A miniprotein binder for a Bacillales (2Fe-2S) ferredoxin

A tryptophan in a loop near the amino terminus marks one edge of the binding site on the target, a (2Fe-2S) ferredoxin from Bacillales. The site also takes in a strand and a helical stretch, where a leucine and a methionine lie among acidic and basic side chains.

The target sequence is: MTTWNLSGTHHHVLICNGDICLEHGGMDVAKAIRKEIAQNNADRHIHTTLTRCNGRCDDACNVIVYPDGIWYRNVTPKLGRRIVTEHLIKGNVDPGNVSITFSEETGFMLREGAKIGRPKPDRKL

The starting binder, 81 residues long, is: GREEAFTDPARSADLRRQIEALAPASDPDGRRLRRAFLRLDAYEDSKGYPGDQPAFPSEAEADREFALLLRLARRFGVRVQ

Here is the predicted structure of the unmutated complex.
Amino acid sequence: MTTWNLSGTHHHVLICNGDICLEHGGMDVAKAIRKEIAQNNADRHIHTTLTRCNGRCDDACNVIVYPDGIWYRNVTPKLGRRIVTEHLIKGNVDPGNVSITFSEETGFMLREGAKIGRPKPDRKL
Amino acid sequence: GREEAFTDPARSADLRRQIEALAPASDPDGRRLRRAFLRLDAYEDSKGYPGDQPAFPSEAEADREFALLLRLARRFGVRVQ
Repeated sequence: MTTWNLSGTHHHVLICNGDICLEHGGMDVAKAIRKEIAQNNADRHIHTTLTRCNGRCDDACNVIVYPDGIWYRNVTPKLGRRIVTEHLIKGNVDPGNVSITFSEETGFMLREGAKIGRPKPDRKL
Repeated sequence: GREEAFTDPARSADLRRQIEALAPASDPDGRRLRRAFLRLDAYEDSKGYPGDQPAFPSEAEADREFALLLRLARRFGVRVQ
């Protein structure tokens, strides 16, 4: 059986807990975000998923917001709470810790301060 | 056992405090102990959130990591309740 009816969800928050993000406090971030959502009665509009590694480990801890297409780097519990109250509830994105944005014109764009990473290889299947 | 150590907030917080005090991250076994704690804490927490991607694919793998945690805890004098 399908667990959740996600109709009406405005944001899907992916909270990275791959090993590096975990070592940088990723569970403390996840707990802070989830508690803040509950305290604001926003569980019907904000869905969260604890993920394994998303390939951005030098930016740990990573928090990703869709459909907005915004990735946050160096997230702490304090920043996690502010993401909920400012971005997810009020619509105010603070650019200071944004590592990746998306637009249809450019696709994903790395923001200033984000770790660049290596080019993805062509994979043979 | 494992479930009690990580679902009781007081026990898991005490275990975390001991690990941080007694098992330096600069020691490879200390880092392994810290990682084992973090993985197990995340695994047990994810059981309250259907849809999470769990740190282990099964209880058996979580039990093996807990056995590793217990072995490393003894090396540093960390008490697991």

All structures here are computed, as is each verdict on whether a swap helps or harms binding; nothing is measured.

In the starting model, the binder's third helix lies against the target's helical stretch. The loop that follows reaches the strand, where binder Gln53 makes a backbone hydrogen bond with target Leu50, while binder Asp52 forms a salt bridge with target Arg34. Every swap is made in the binder, and each variant is compared with its parent, the best design up to that point.

The first variant changes aspartate 45 to glycine in the third helix, where the aspartate rests against target Met27. Engineered into the parent, the swap is predicted to preserve binding. Glycine hardly reaches the methionine, and the salt bridge from binder Arg39 to target Asp19 drops out. The aspartate side chain appears dispensable, but without a gain the parent stays.

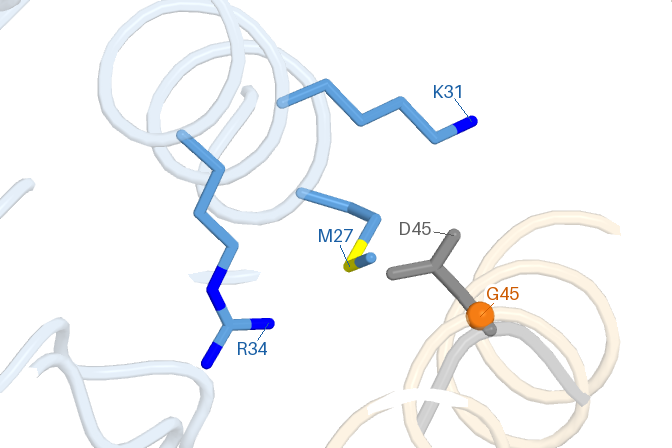
Aspartate 45 to glycine, with the old side chain in gray, the new residue in orange, and target Met27, Lys31 and Arg34 in blue. These views use one predicted model apiece and draw its polar contacts as dashes; only those that persist from model to model count as bonds in the text.

The next variant combines arginine 16 to glutamine, leucine 38 to methionine and proline 54 to glutamate. Arg16, in the second helix, pairs with target Asp28; Leu38, in the third, lies against target Leu22 and Glu23; and Pro54, in the loop, grazes target Arg52. Predicted binding strength is far lower than for the parent. No reliable arrangement of the complex emerges, so the loss cannot be assigned to any one swap.

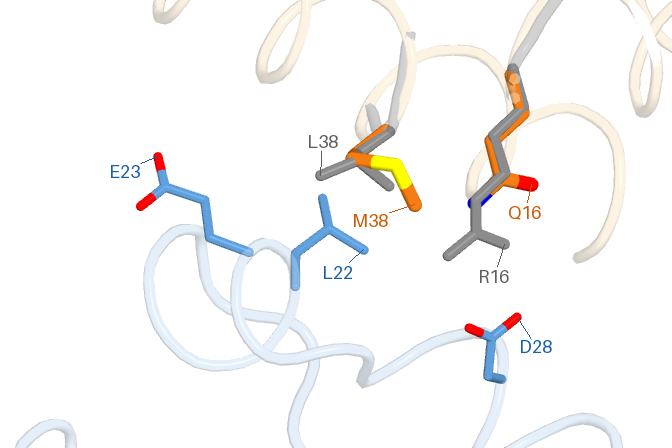
Leucine 38 to methionine and arginine 16 to glutamine, laid onto the parent's pose beside target Leu22, Glu23 and Asp28.

Arginine 17 to aspartate, aspartate 41 to tyrosine and glutamate 61 to alanine alter the second, third and fourth helices respectively. Of these residues only Asp41 has a steady partner on the target, Lys31, with which it forms a salt bridge. We would expect binding to be much weaker than the parent's. The variant cannot be placed with confidence, and the cause remains open.

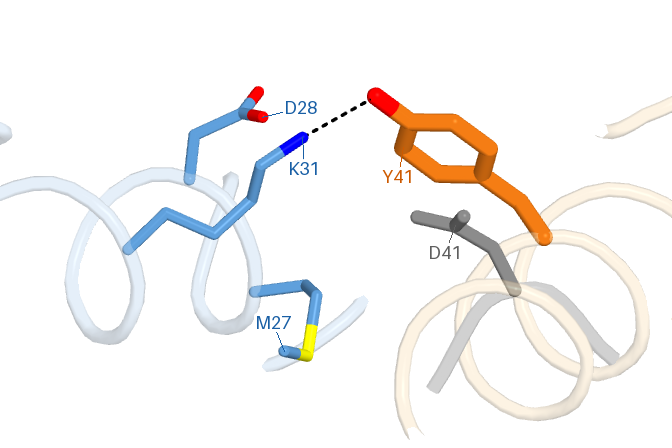
Aspartate 41 to tyrosine, with target Met27, Asp28 and Lys31.

Another variant joins arginine 35 to lysine, aspartate 45 to asparagine and proline 54 to glutamate. Arg35, in the third helix, forms a salt bridge with target Glu23, while Asp45 contacts target Met27 and Pro54 skims target Arg52. Carrying these swaps, the design is predicted to be a far weaker binder, and its position on the target is uncertain. Glutamate at 54 has now accompanied two large losses, though never alone.

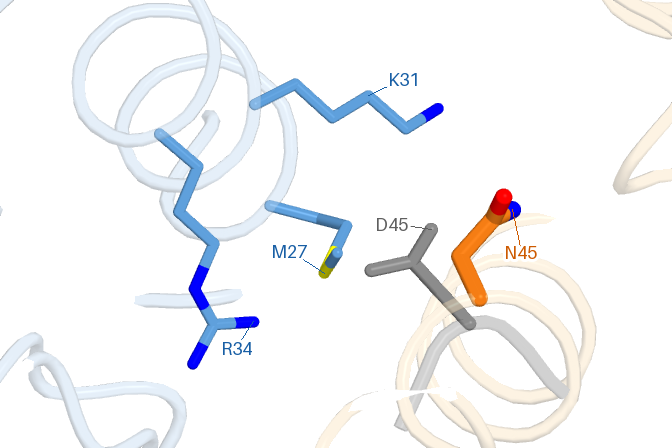
Aspartate 45 to asparagine, with target Met27, Lys31 and Arg34.

Arginine 35 to leucine replaces the same partner of target Glu23 with a hydrocarbon side chain. In the model, this swap tightens binding. The leucine settles against target Asp19 and Glu23. It may help by favoring the helix and covering the carbon portions of those acidic residues, while binder Arg31 and Arg39 still meet their charges. This variant becomes the parent.

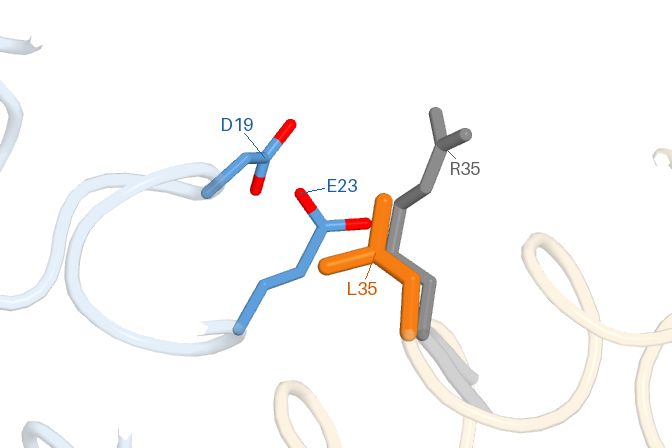
Arginine 35 to leucine, with target Asp19 and Glu23.

Leucine 35 to tryptophan, arginine 39 to lysine and aspartate 41 to isoleucine all fall in the third helix. Leu35 lies against target Asp19 and Glu23, Arg39 pairs with target Asp19, and Asp41 with target Lys31. Computed binding strength is far below the parent's. No dependable pose is found; the bulk of tryptophan and the shorter reach of lysine are both plausible causes, but neither is isolated.

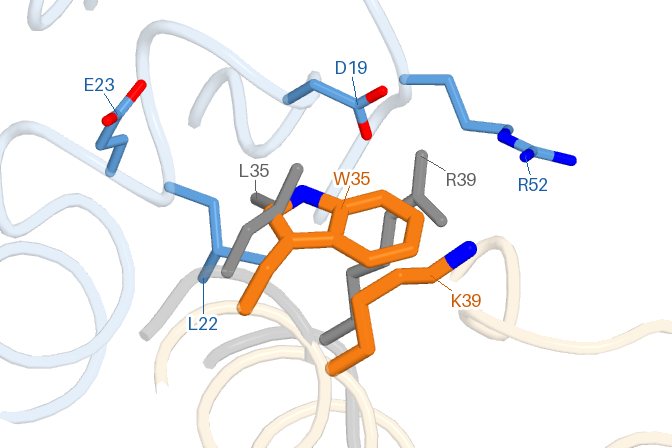
Leucine 35 to tryptophan and arginine 39 to lysine, with target Asp19, Leu22, Glu23 and Arg52.

Arginine 16 to phenylalanine puts an aromatic ring where the parent has a salt bridge to target Asp28. We would expect binding to be weaker than the parent's. The ring finds no lasting contact with the target, so the binder apparently gives up a charge pair and leaves a hydrophobic group unpartnered in polar surroundings.

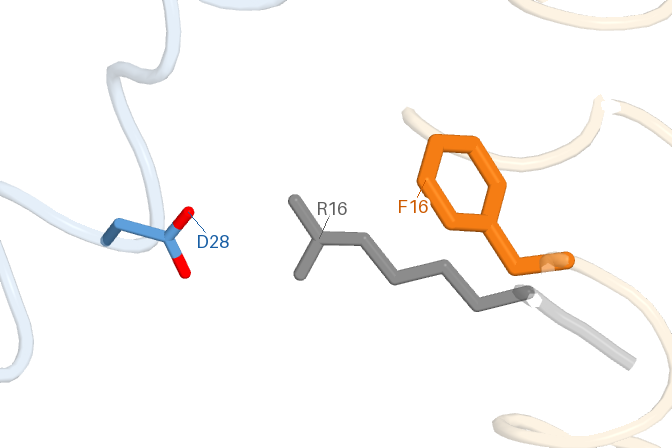
Arginine 16 to phenylalanine, with target Asp28.

Aspartate 41 to leucine exchanges the partner of target Lys31 for a nonpolar residue of similar size. With this swap, the design is predicted to bind no differently from the parent, which is retained. Leucine makes no steady target contact, suggesting that the original salt bridge contributes little on balance, as is common for charge pairs open to water.

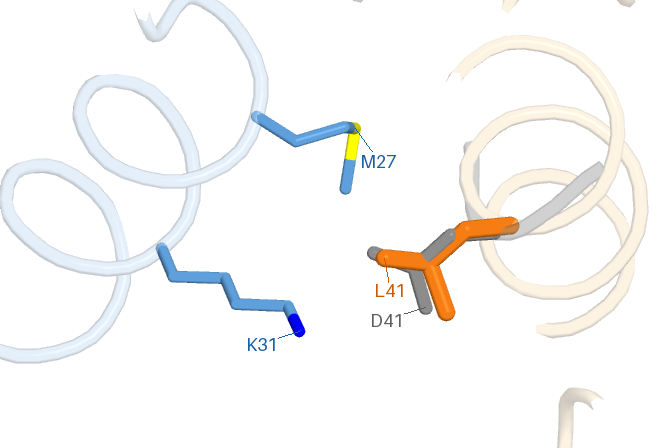
Aspartate 41 to leucine, with target Met27 and Lys31.

Arginine 39 to methionine places a long, neutral side chain at the position that pairs with target Asp19. Built into the parent, it loosens predicted binding. Methionine only brushes target Asp19, Leu22 and Arg52, probably too lightly to make up for the salt bridge. Unlike position 35, this position seems to need its arginine.

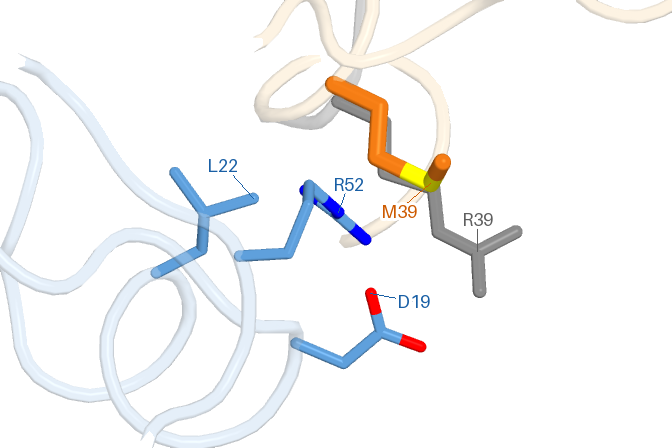
Arginine 39 to methionine, with target Asp19, Leu22 and Arg52.

Glycine 51 to asparagine adds a side chain in the loop, where the glycine makes only glancing contact with target Thr49. Modelled binding strength is higher than for the parent. Asparagine forms hydrogen bonds with target Trp4 and Thr49 and with the backbone of target Thr48, although the backbone of binder Pro50 loses its own bond to the tryptophan. An amide can both donate and accept hydrogen bonds, which likely lets it link the tryptophan and the strand. Asn51 joins Leu35 in the parent.

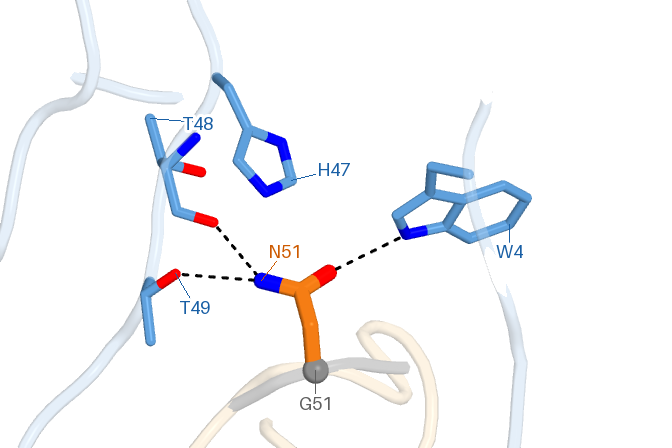
Glycine 51 to asparagine, with target Trp4, His47, Thr48 and Thr49.

Arginine 39 to tyrosine comes next, together with proline 50 to alanine and proline 54 to alanine. Arg39 pairs with target Asp19, Pro50 rests on target Thr2 and Trp4, and Pro54 just reaches target Arg52. We would expect binding to be far weaker than the parent's. There is no trustworthy pose to inspect, but losing a salt bridge and two prolines that restrain the loop could each contribute.

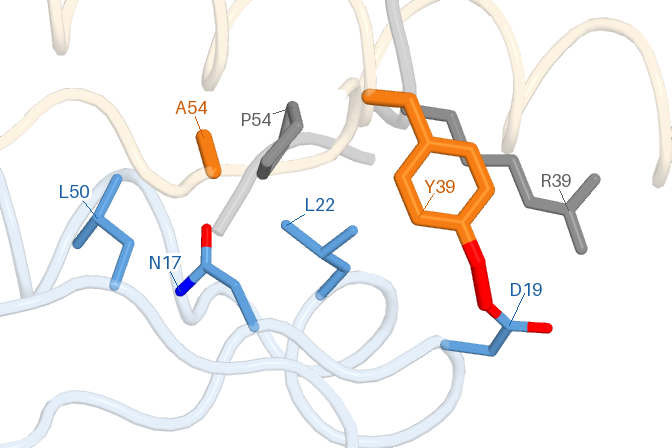
Arginine 39 to tyrosine and proline 54 to alanine, with target Asn17, Asp19, Leu22 and Leu50.

Aspartate 45 to proline returns to the helical position beside target Met27. Carrying it, the design is computed to be a much weaker binder, with no well-defined placement. Since glycine is tolerated here, loss of the aspartate is an unlikely explanation. Proline lacks the backbone hydrogen that a helix uses for bonding, and probably distorts the approach to the binding loop.

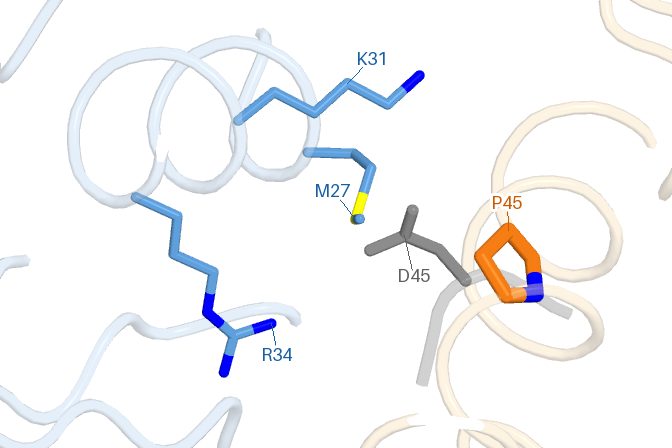
Aspartate 45 to proline, with target Met27, Lys31 and Arg34.

Aspartate 41 to tyrosine is now made alone, at the salt bridge with target Lys31. Introduced into the parent, it preserves modelled binding. The ring lies against target Met27 and Lys31, and binder Asp45 takes over the pairing with that lysine. Gains and losses seem to balance, and the parent is unchanged.

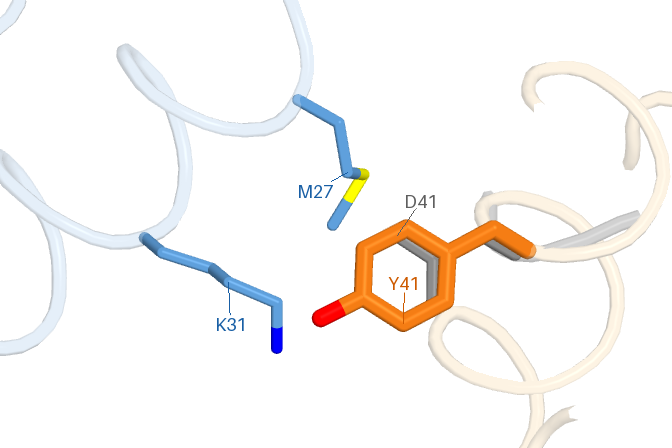
Aspartate 41 to tyrosine, with target Met27 and Lys31.

Asparagine 51 to aspartate keeps the shape of the residue that bonds to target Trp4, Thr48 and Thr49, and gives it a charge. Predicted binding strength is far lower than for the parent. Aspartate bonds to target Trp4 and His47 but to neither threonine, and binder Pro50 loses touch with target Thr2. A carboxylate cannot donate hydrogen bonds and is costly to remove from water, so the neutral amide is probably what suits this strand.

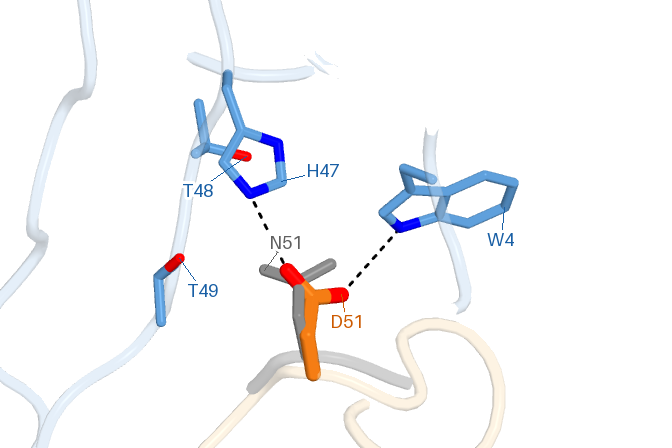
Asparagine 51 to aspartate, with target Trp4, His47, Thr48 and Thr49.

Arginine 31 to lysine conserves the charge of a third-helix residue that pairs with target Glu23. We would expect weaker binding than the parent's. The salt bridge survives, and binder Pro50 shifts from target Thr2 to Thr3. These contacts do not clearly explain the loss, though arginine's broad guanidinium group may hold the glutamate in a better geometry.

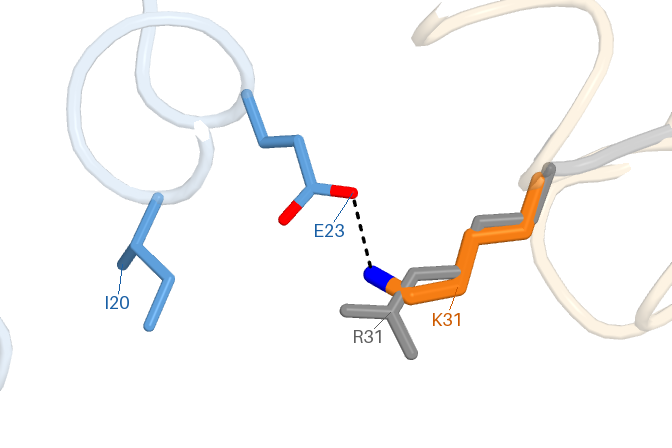
Arginine 31 to lysine, with target Ile20 and Glu23.

Aspartate 41 to tyrosine, aspartate 45 to glycine and proline 57 to glycine are then combined. Asp41 pairs with target Lys31, Asp45 leans on target Met27, and Pro57, in the loop, has no steady target contact. With all three, the design is predicted to be a stronger binder. Tyr41 lies against target Met27 and Lys31 and now also forms hydrogen bonds with target Asp28 and Lys31. Gly45 scarcely meets the methionine, and binder Leu38 regains contact with target Glu23. Removing Asp45 may free the lysine to engage the tyrosine, but the swaps at 41 and 45 are each neutral alone and the one at 57 is never isolated, so credit belongs to the set. All three pass into the parent.

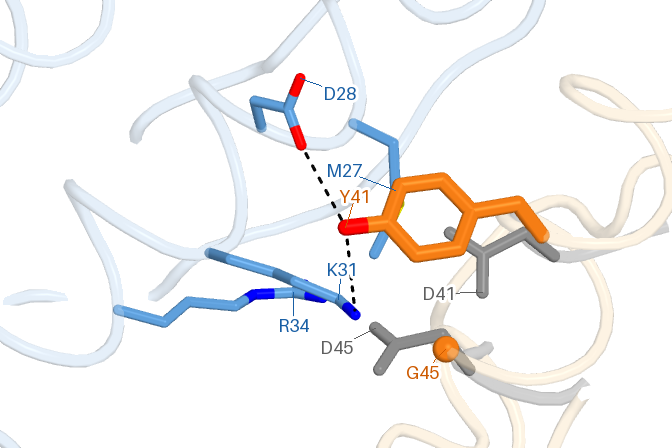
Aspartate 41 to tyrosine and aspartate 45 to glycine, with target Met27, Asp28, Lys31 and Arg34.

Arginine 16 to asparagine puts a small polar residue at the salt bridge with target Asp28. Engineered into the parent, the swap leaves predicted binding about the same, and it is not kept. Asparagine has no persistent target contact, so the bridge appears dispensable here. The earlier loss with phenylalanine may reflect its hydrophobic ring, or a parent that lacked Tyr41 as another partner for target Asp28.

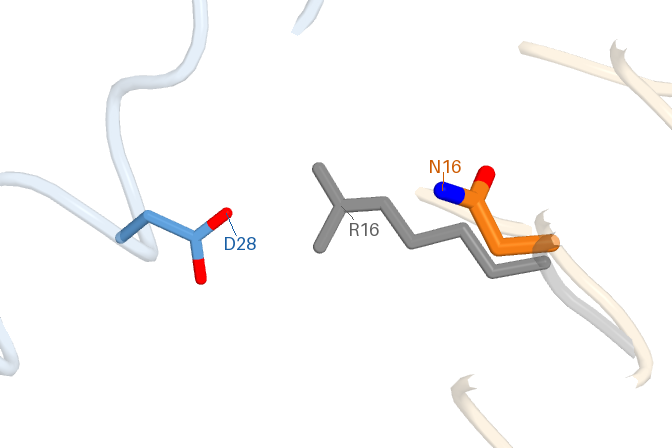
Arginine 16 to asparagine, with target Asp28.

Tyrosine 41 to arginine replaces the residue that covers target Met27 and Lys31 and bonds to target Asp28 and Lys31. Computed binding strength is lower than for the parent. Arginine forms a salt bridge with the aspartate but brings its positive charge close to the lysine. That repulsion and the lost ring packing probably outweigh the new pair.

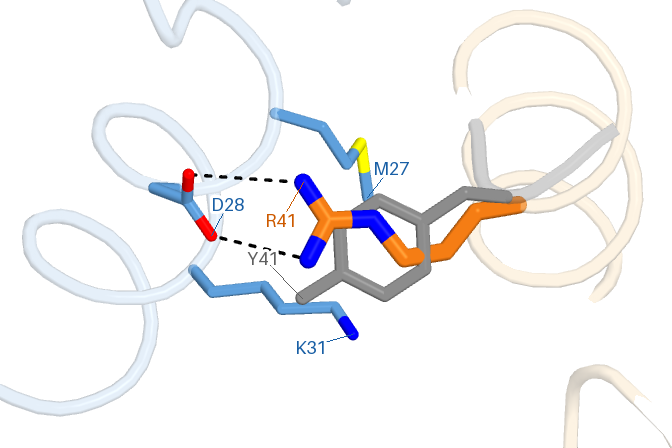
Tyrosine 41 to arginine, with target Met27, Asp28 and Lys31.

The best design therefore carries arginine 35 to leucine, aspartate 41 to tyrosine, aspartate 45 to glycine, glycine 51 to asparagine and proline 57 to glycine. It is predicted to bind far better than the starting design, and its interface is modelled with confidence.

Its sequence is: GREEAFTDPARSADLRRQIEALAPASDPDGRRLRLAFLRLYAYEGSKGYPNDQPAFGSEAEADREFALLLRLARRFGVRVQ

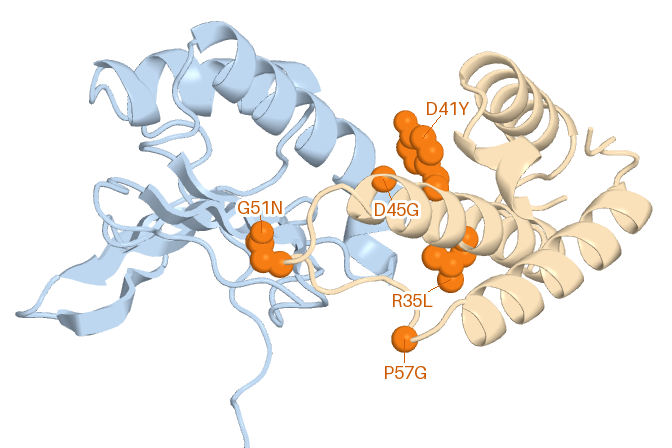
The whole final complex, with the target in pale blue, the binder in pale orange and the side chains that differ from the start as orange spheres.

Against this target, the predictions favor arginines at binder positions 31 and 39, facing target Glu23 and Asp19, with leucine at 35 between them. Leu38 and Ala42 supply nonpolar contact with target Leu22 and Met27. Tyrosine at 41, in company with glycines at 45 and 57, suits the mixed patch of target Met27, Asp28 and Lys31, while position 16 accepts arginine or asparagine in that setting. In the loop, the predictions favor a neutral amide at 51 that bonds to both target Trp4 and the strand. Around it, binder Pro50 rests on the tryptophan, Tyr49 and Asp52 engage target Arg34, and Gln53 pairs with the strand's backbone, although none of these four is tested alone.

The predictions disfavor aspartate at binder position 51 and proline at 45 most sharply among single swaps, and also phenylalanine at 16, lysine at 31, methionine at 39 and arginine at 41. Every variant that replaces binder Pro54 is predicted to bind far more weakly, always alongside other swaps, so keeping that proline is the cautious choice.